# Fitting an antibody to a helix and two loops of GlmS

An isoleucine sits at the start of a helix on the target, a greasy side chain with an aspartate next door and a glutamate close by. The target is glutamine--fructose-6-phosphate aminotransferase (GlmS) from *Sulfurisphaera tokodaii*, and the binder is an antibody Fv. Every structure and binding outcome here is computed, not measured.

Target sequence: VIEEIKNAERVIVIGAGTSYHAGLYFSIELNRLGINSLPVIASEYYNVRSKKGDLVFAISQSGETIDVLQGIRMMRNSGAKIISLTNVIESAIARESDYKIYMRAGPEIGVAATKTFTTQLASILFILSVLKKENLKKMEK

Starting antibody: VH: QLQLQESGPGLVKPSETLTLTCTVSGGSISSYTYAWVWIRQPPGKGLEWIGHIYYRGRTNYNPSLKSRVTVSVDTSKNQFSLKLNSVAATDTALYYCARTDYGDSGVAFDIWGQGTLVTVSS VL: QSALTQPASVSGSPGQSITISCTGTSSDVGSHDLVSWYQQHPGKAPELMIYKVSNRPSGVSDRFSGSKSGNTASLTISGLQAEDEADYYCSSIAGSATWVFGGGTKLTVL

Co-folded model of the target and the binder:
């Protein structure tokens, strides 16, 4: 997964609602690391022209977010590879992804959107921490 | 509380165009995740999805109706509309507007209007 | 695209449990965890009872539960009551962002 992010020509980060905001944060931090990234609101996926060399990072707790699923299908048909960040093994988004990252979250009770966002952000921060470590090694050379 | 209300003519002549409007109250039609939906139910029969629209204009339609249907949105009036061309007796139905969430919540058709009966008759 | 298949009618006695089936294909019910169930009393608009296969919206009794196996989703109503007598419809996503409904099931409480 980390190698795919590092080698992508562009990282497209797609999500809906609170997942979009988690994705926006990720995309901003990727650009700060010198990785070309574009955040996409899932319902607006049809405005994004993807191509071979793009990596799509799809954020969906359930793995069944319809707008995300439609977006990754279109972008995969245009040659992009798909990484999913979801909490449900064998969900539609996970099954249609080339690479899968599963969030570790407890039961969603009460304010589910808040707990989901925290878990998404924790996963994103972990990925960013690994990328930052690799970036520092590169610059020391 | 968000509410939906259909309005339009109850009677339409064959071959004419049916136009219905749904007014959204108690909330905004502008949303990045909600889609605004038309569903119909012929008398004594089941439900049929017609199509939906996002507030910025993207639509999807039932393939069996796609050639005759147009859904549009007017965000300044907080309304969306159905236009069905070339109606026939088989288009007689209760017409409902509804809301669905295509984002992470995945709640489908959680708010419905009361429905408006449209009869196609000479 | 395919209609979802439901039994035309089911019946049960008060206090019993009943199950309504909804059978689709591998391209709709089988491919997605996006099955919903609606209750419709005569002269009323449909009301959402279950979404995403097994989730209850706020205000829906825990007597209503949903499940899915393969291409078939099921709605189970436990502790059957007279007010449960209604028409029930399932729905599923089908293809790219299109929806289909089942033909409906009339539940009679004996």
């Amino acid at each position: 997964v980390i190698e795919e992010i590092k080698n992508a020509e562009r990282v497209i980060v797609i999500g809906a609602g609170t997942s979009y905001h988690a994705g926006l944060y990720f995309s901003i931090e990727l650009n700060r690391l010198g990785i070309n990234s574009l955040p996409v609101i899932a319902s607006e996926y049809y405005n994004v022209r993807s191509k071979k060399g793009d990596l799509v990072f799809a954020i969906s707790q359930s793995g069944e977010t319809i707008d995300v699923l439609q977006g990754i299908r279109m972008m995969r048909n245009s040659g992009a590879k798909i990484i999913s960040l979801t909490n449900v093994i064998e969900s539609a988004i996970a099954r249609e992804s080339d690479y899968k990252i599963y969030m570790r979250a407890g039961p969603e009770i009460g304010v589910a959107a808040t707990k989901t966002f925290t878990t998404q952000l924790a996963s994103i921060l972990f990925i960013l921490s690994v990328l930052k470590k690799e970036n520092l090694k590169k610059m020391e050379k | 509380q968000l509410q939906l209300q259909e309005s339009g003519p109850g009677l339409v002549k064959p071959s004419e165009t049916l136009t219905l409007t749904c007014t959204v109250s108690g909330g905004s039609i502008s949303s990045y995740t909600y889609a605004w939906v038309w569903i119909r139910q012929p008398p004594g029969k089941g439900l049929e999805w017609i199509g939906h629209i996002y507030y910025r204009g993207r639509t999807n339609y039932n393939p069996s109706l796609k050639s005759r249907v147009t859904v549009s949105v007017d965000t300044s009036k907080n309304q969306f509309s159905l236009k069905l061309n070339s109606v026939a007796a088989t288009d007689t139905a209760l017409y409902y507007c509804a809301r669905t969430d295509y984002g992470d919540s995945g709640v489908a058709f959680d708010i419905w209007g009361q429905g408006t009966l449209v009869t196609v008759s000479s | 695209q395919s209609a979802l298949t439901q039994p035309a009618s089911v019946s049960g006695s008060p206090g019993q449990s009943i199950t309504i089936s909804c059978t689709g294909t591998s391209s709709d019910v089988g491919s997605h965890d996006l099955v919903s169930w609606y209750q419709q009393h005569p002269g009323k608009a449909p009301e959402l009872m279950i979404y995403k296969v097994s989730n209850r919206p706020s205000g829906v009794s825990d007597r209503f539960s949903g499940s899915k196996s393969g291409n078939t989703a099921s709605l189970t109503i436990s502790g059957l009551q007279a007010e449960d007598e209604a028409d029930y419809y399932c729905s599923s996503i089908a293809g790219s962002a299109t929806w289909v409904f089942g033909g409906g099931t009339k539940l009679t409480v004996l």

Antibody residues are marked HC (heavy chain) or LC (light chain) and numbered sequentially along each chain. Unmarked residues belong to the target.

In the starting model, that isoleucine, Ile66, is surrounded by HC Tyr102, LC Leu34, LC Ile93 and LC Trp99. Nearby, HC Arg58 forms a salt bridge with Asp67, and HC Arg56 forms another with Glu44. Each round makes substitutions in the parent, the best design so far.

## Round 1: HC Y54T/LC L34Y

The prediction for HC Y54T/LC L34Y is a large loss of affinity. In the parent, HC Tyr54 rests against Ser43 and hydrogen-bonds to Asp67, while LC Leu34 lies against Glu64 and Ile66.

The variant cannot be placed reliably on the target. Threonine may be too short at one site, or tyrosine too bulky at the other. The parent stays.

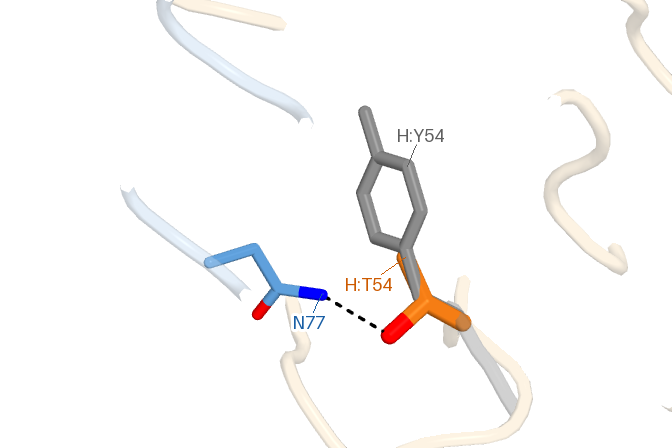
HC Y54T with the old binder overlaid on the new pose, showing the old side chain in gray, the new one in orange and the target's Asn77 in blue. The close-ups each come from a single predicted structure, whose polar contacts are dashed; the text follows the consensus of the predictions, so the two can differ.

## Round 2: LC K52Q/I93R

With LC K52Q/I93R, the complex is predicted to be far looser than the parent's. LC Lys52 only grazes Ser62, whereas LC Ile93 helps enclose Ile66.

No trustworthy pose emerges. Putting a charge beside Ile66 is a plausible cost, though the glutamine may contribute. Neither substitution is kept.

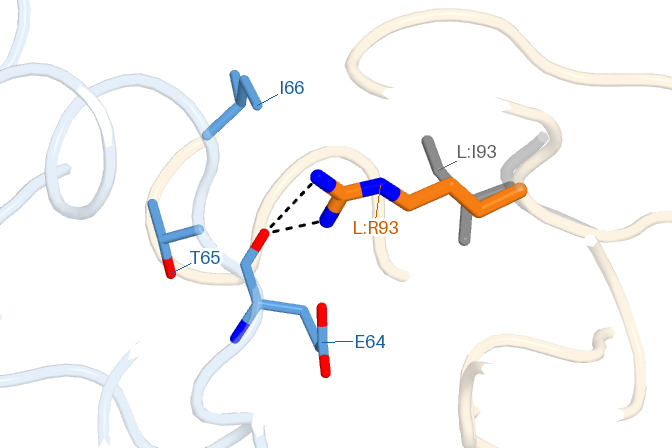
LC I93R with the target's Glu64, Thr65 and Ile66, the old binder overlaid on the new pose.

## Round 3: HC R56H/LC I93W

With HC R56H/LC I93W in place, the antibody is expected to bind far worse, and its position on the target becomes uncertain. Histidine, shorter and mostly neutral, is unlikely to replace the salt bridge from HC Arg56 to Glu44. Tryptophan is hydrophobic but may not fit where LC Ile93 meets Ile66. The parent stands.

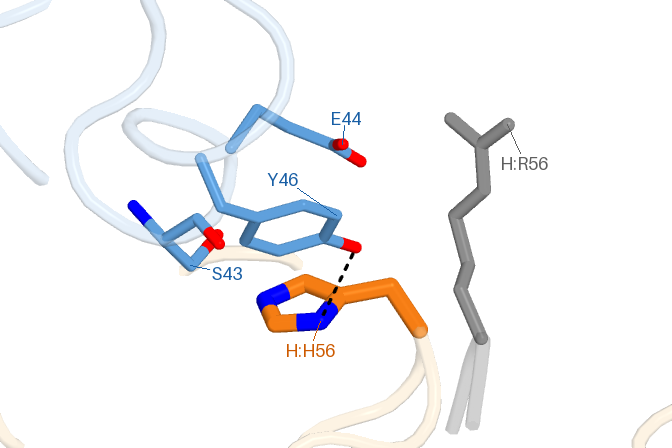
HC R56H with the target's Ser43, Glu44 and Tyr46.

## Round 4: HC A35Y/LC I93Y

Compared with the parent, HC A35Y/LC I93Y is predicted to enhance affinity. HC Ala35, in CDR-H1, has no steady target contact, but tyrosine reaches Asp67, lying against it and forming a hydrogen bond. In CDR-L3, LC Tyr93 keeps the contact with Ile66 and adds a hydrogen bond to Gln70. Meanwhile, HC Tyr54 leaves Asp67 and hydrogen-bonds to Ser43 and Glu44.

A ring tipped with a hydroxyl seems to suit this mixed greasy and polar surface, although the two contributions cannot be separated. This variant becomes the parent.

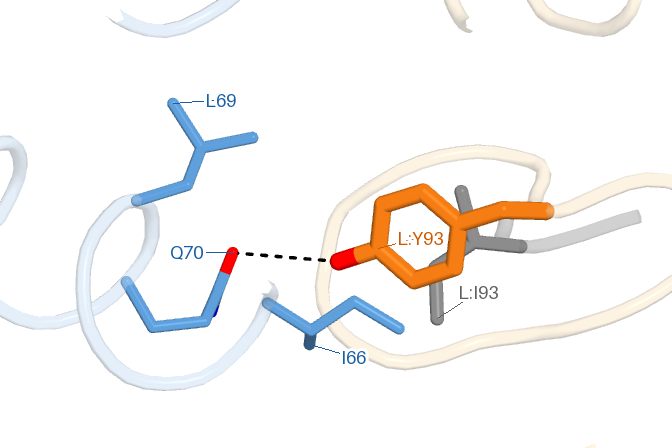
LC I93Y with the target's Ile66, Leu69 and Gln70.

## Round 5: HC Y32I/LC D33S

The HC Y32I/LC D33S variant is modelled as binding about as well as the parent. HC Ile32 preserves the tyrosine's packing against Ile41 and its backbone hydrogen bond to Ser43, so the ring appears dispensable.

LC Ser33 removes a negative charge near Glu64 but also gives up most of that contact, and the effects may cancel. The parent is retained.

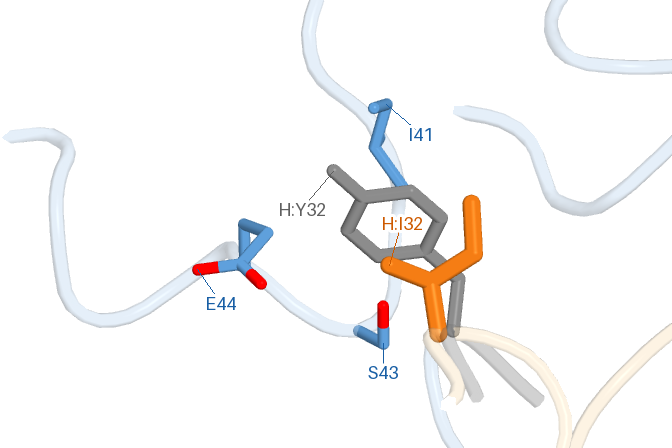
HC Y32I with the target's Ile41, Ser43 and Glu44.

## Round 6: HC R56Y/LC S31Y

For HC R56Y/LC S31Y, the predicted outcome is a steep drop in affinity. Tyrosine cannot supply the charge that HC Arg56 offers Glu44. LC Ser31 has a backbone hydrogen bond to Arg95, which a large ring could disturb. Without a dependable pose, both explanations are guesses. The pair is dropped.

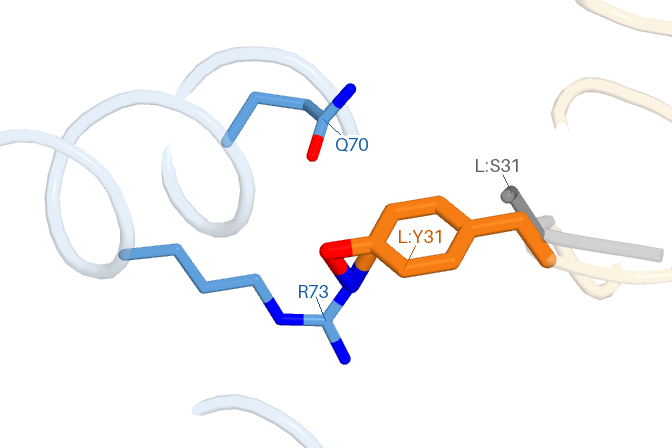
LC S31Y with the target's Gln70 and Arg73, the old binder overlaid on the new pose.

## Round 7: HC Y54H/LC D33N

The complex bearing HC Y54H/LC D33N is expected to be looser than the parent's. HC His54 still touches Ser43, but loses the tyrosine's hydrogen bonds to Ser43 and Glu44 and its packing against Glu44. LC Asn33 stays against Glu64, sheds the like charge and gains a backbone hydrogen bond.

HC Arg58 also trades its hydrogen bond to the Ser43 backbone for one to Tyr45. The contacts suggest the histidine is the costlier change, without proving it. Neither is carried forward.

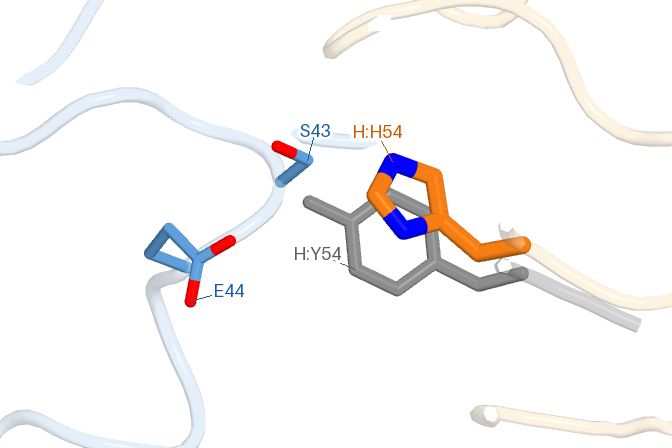
HC Y54H with the target's Ser43 and Glu44.

## Round 8: LC H32Y/D33N

With LC H32Y/D33N in CDR-L1, the antibody is predicted to bind better. LC His32 hydrogen-bonds to Glu64; the tyrosine instead lies against Leu69 and Ala92 and hydrogen-bonds to Arg73. LC Asn33 again replaces the like charge beside Glu64 with a backbone hydrogen bond.

Broader hydrophobic contact and reduced repulsion may both help. The pair joins the parent.

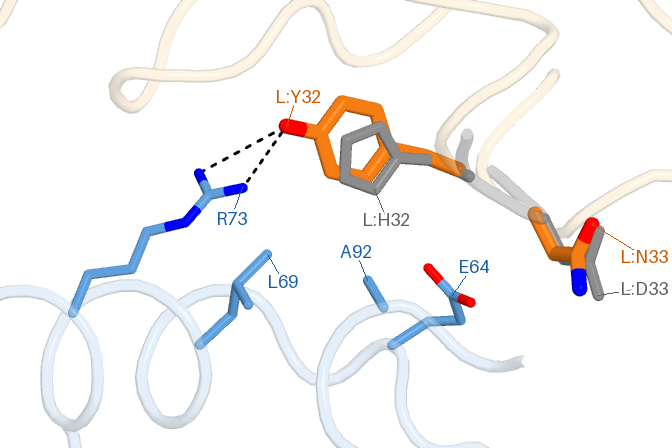
LC H32Y/D33N with the target's Glu64, Leu69, Arg73 and Ala92.

## Round 9: LC A97N

Relative to the parent, LC A97N is predicted to preserve affinity. LC Ala97, in CDR-L3, only brushes Gln70, while asparagine hydrogen-bonds to Tyr45. That bond may merely repay the cost of taking the amide out of water. Alanine stays.

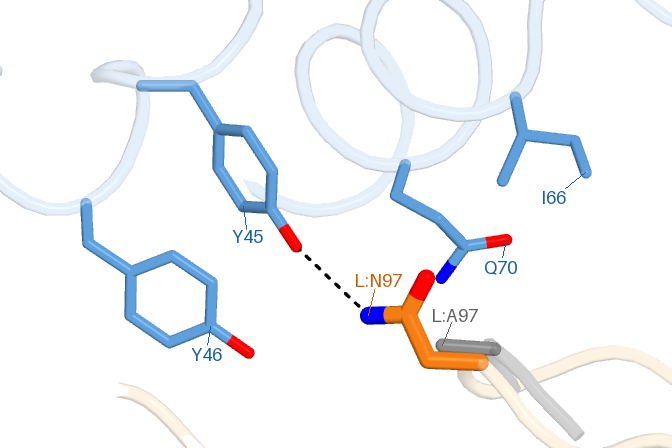
LC A97N with the target's Tyr45, Tyr46, Ile66 and Gln70.

## Round 10: LC A97F

The LC A97F variant is computed to bind about as well as the parent. Where alanine scarcely reaches Gln70, phenylalanine settles against Tyr45, Ile66 and Gln70. There is evidently room for a ring, and the contacts do not explain why the added packing brings no gain. The parent is unchanged.

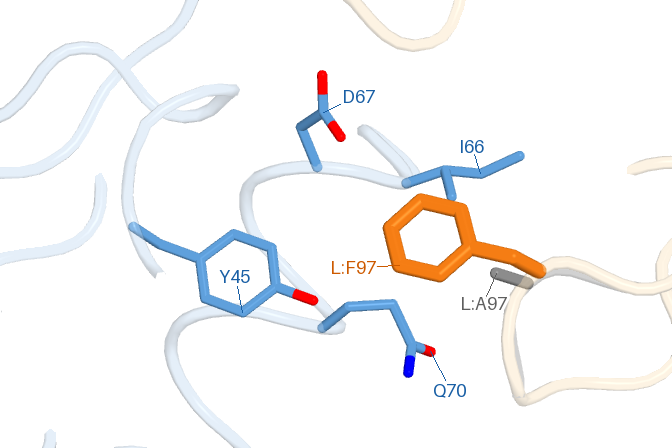
LC A97F with the target's Tyr45, Ile66, Asp67 and Gln70.

## Round 11: LC S96Y

For LC S96Y, the prediction is essentially no change in affinity. Serine and tyrosine alike make only glancing contact with Gln70 and Arg73, so the extra bulk probably finds little to hold. Serine remains.

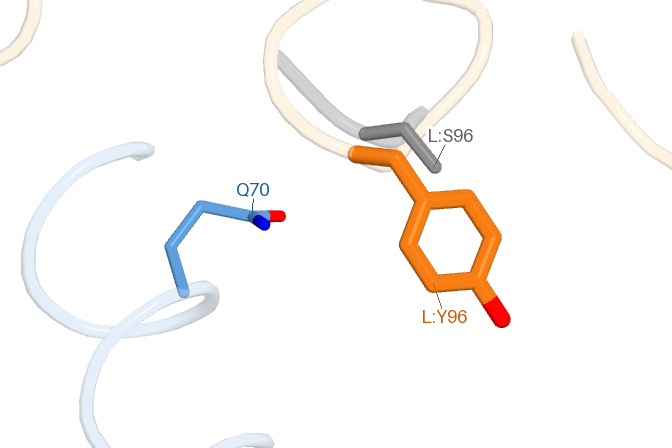
LC S96Y with the target's Gln70.

## Round 12: LC A97Y

The modelled complex with LC A97Y is tighter than the parent's. In place of alanine's faint touch on Gln70, tyrosine packs against Tyr45, Ile66 and Gln70 and hydrogen-bonds to both Tyr45 and Asp67.

Asparagine offers a hydrogen bond here and phenylalanine offers packing, yet neither improves the prediction. The position seems to reward the combination: a ring that fills the space and holds a hydroxyl within reach of two partners. This variant becomes the parent.

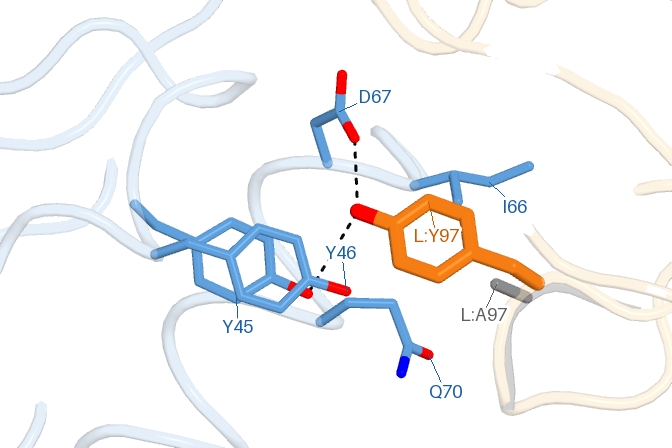
LC A97Y with the target's Tyr45, Tyr46, Ile66, Asp67 and Gln70.

## Round 13: HC R58Y/LC Y32E

Carrying HC R58Y/LC Y32E, the antibody is expected to bind far worse. In the parent, HC Arg58 pairs with Asp67, leans on Tyr46 and hydrogen-bonds to the Ser43 backbone. LC Tyr32 covers Leu69, Arg73 and Ala92.

The variant has no reliable pose, but tyrosine cannot keep the salt bridge, and glutamate probably suits the hydrophobic patch poorly despite nearby Arg73. Both are discarded.

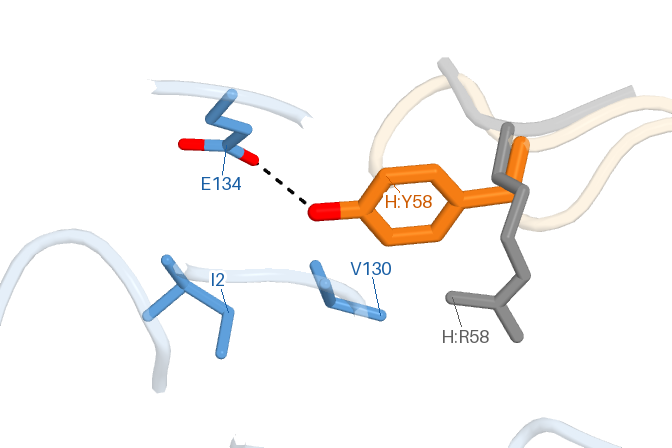
HC R58Y with the target's Ile2, Val130 and Glu134, the old binder overlaid on the new pose.

## Round 14: HC R56K/G103W

Against the parent, HC R56K/G103W is predicted to reduce affinity sharply. HC Lys56 keeps the salt bridge to Glu44. In CDR-H3, HC Gly103 skims Ala16 and Thr65, whereas tryptophan presses against Gly17.

HC Asp104 gains contacts with Ser60 and Gln61, but HC Tyr102 loses its backbone hydrogen bond with Asp67, and LC Tyr97 loses its bond to Tyr45. The tryptophan may be displacing the loop, though a cost from lysine cannot be excluded. The parent stays.

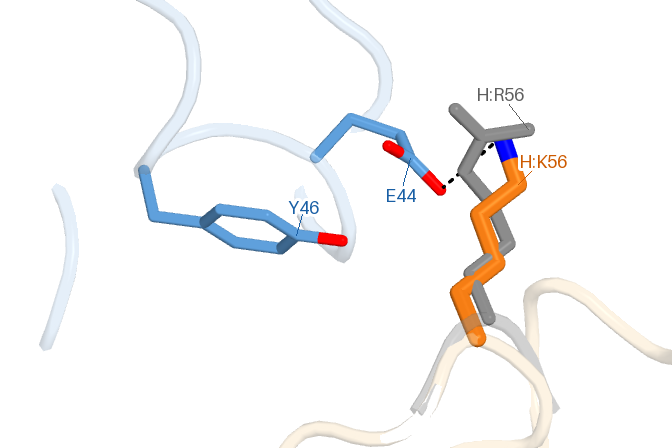
HC R56K with the target's Glu44 and Tyr46.

## What this target wants from a binder

The best design is the round 12 variant, combining HC A35Y with LC H32Y/D33N/I93Y/A97Y. It is predicted to bind far better than the start, with a confidently modelled interface.

Final antibody: VH: QLQLQESGPGLVKPSETLTLTCTVSGGSISSYTYYWVWIRQPPGKGLEWIGHIYYRGRTNYNPSLKSRVTVSVDTSKNQFSLKLNSVAATDTALYYCARTDYGDSGVAFDIWGQGTLVTVSS VL: QSALTQPASVSGSPGQSITISCTGTSSDVGSYNLVSWYQQHPGKAPELMIYKVSNRPSGVSDRFSGSKSGNTASLTISGLQAEDEADYYCSSYAGSYTWVFGGGTKLTVL

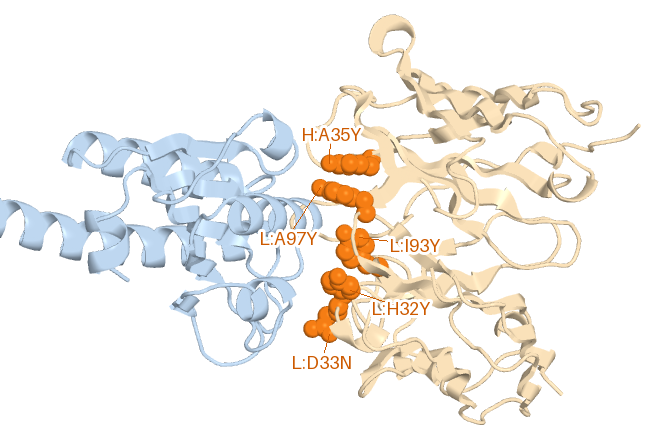
The final complex, with the target in pale blue, the antibody in pale orange and side chains that differ from the start as orange spheres.

The predictions favor a hydrophobic enclosure for Ile66, built from HC Tyr102, LC Leu34, LC Tyr93, LC Tyr97 and LC Trp99. They favor tyrosine where it can both pack and hydrogen-bond: HC 35 and LC 97 at Asp67, HC 54 at Ser43 and Glu44, LC 93 at Ile66 and Gln70, and LC 32 at Leu69 and Arg73. Only at LC 97 is that benefit isolated.

Around the target's acids, the favored arrangement has arginines at HC 56 and HC 58 facing Glu44 and Asp67, and a neutral asparagine at LC 33 beside Glu64. HC 32 and LC 96 appear more tolerant.

The changes to avoid are less certain individually, because each comes paired with another. The predictions caution against removing either arginine's charge, shortening HC Tyr54, putting arginine or tryptophan at LC 93 or glutamate at LC 32, and adding bulk at LC 31, LC 34 or HC 103.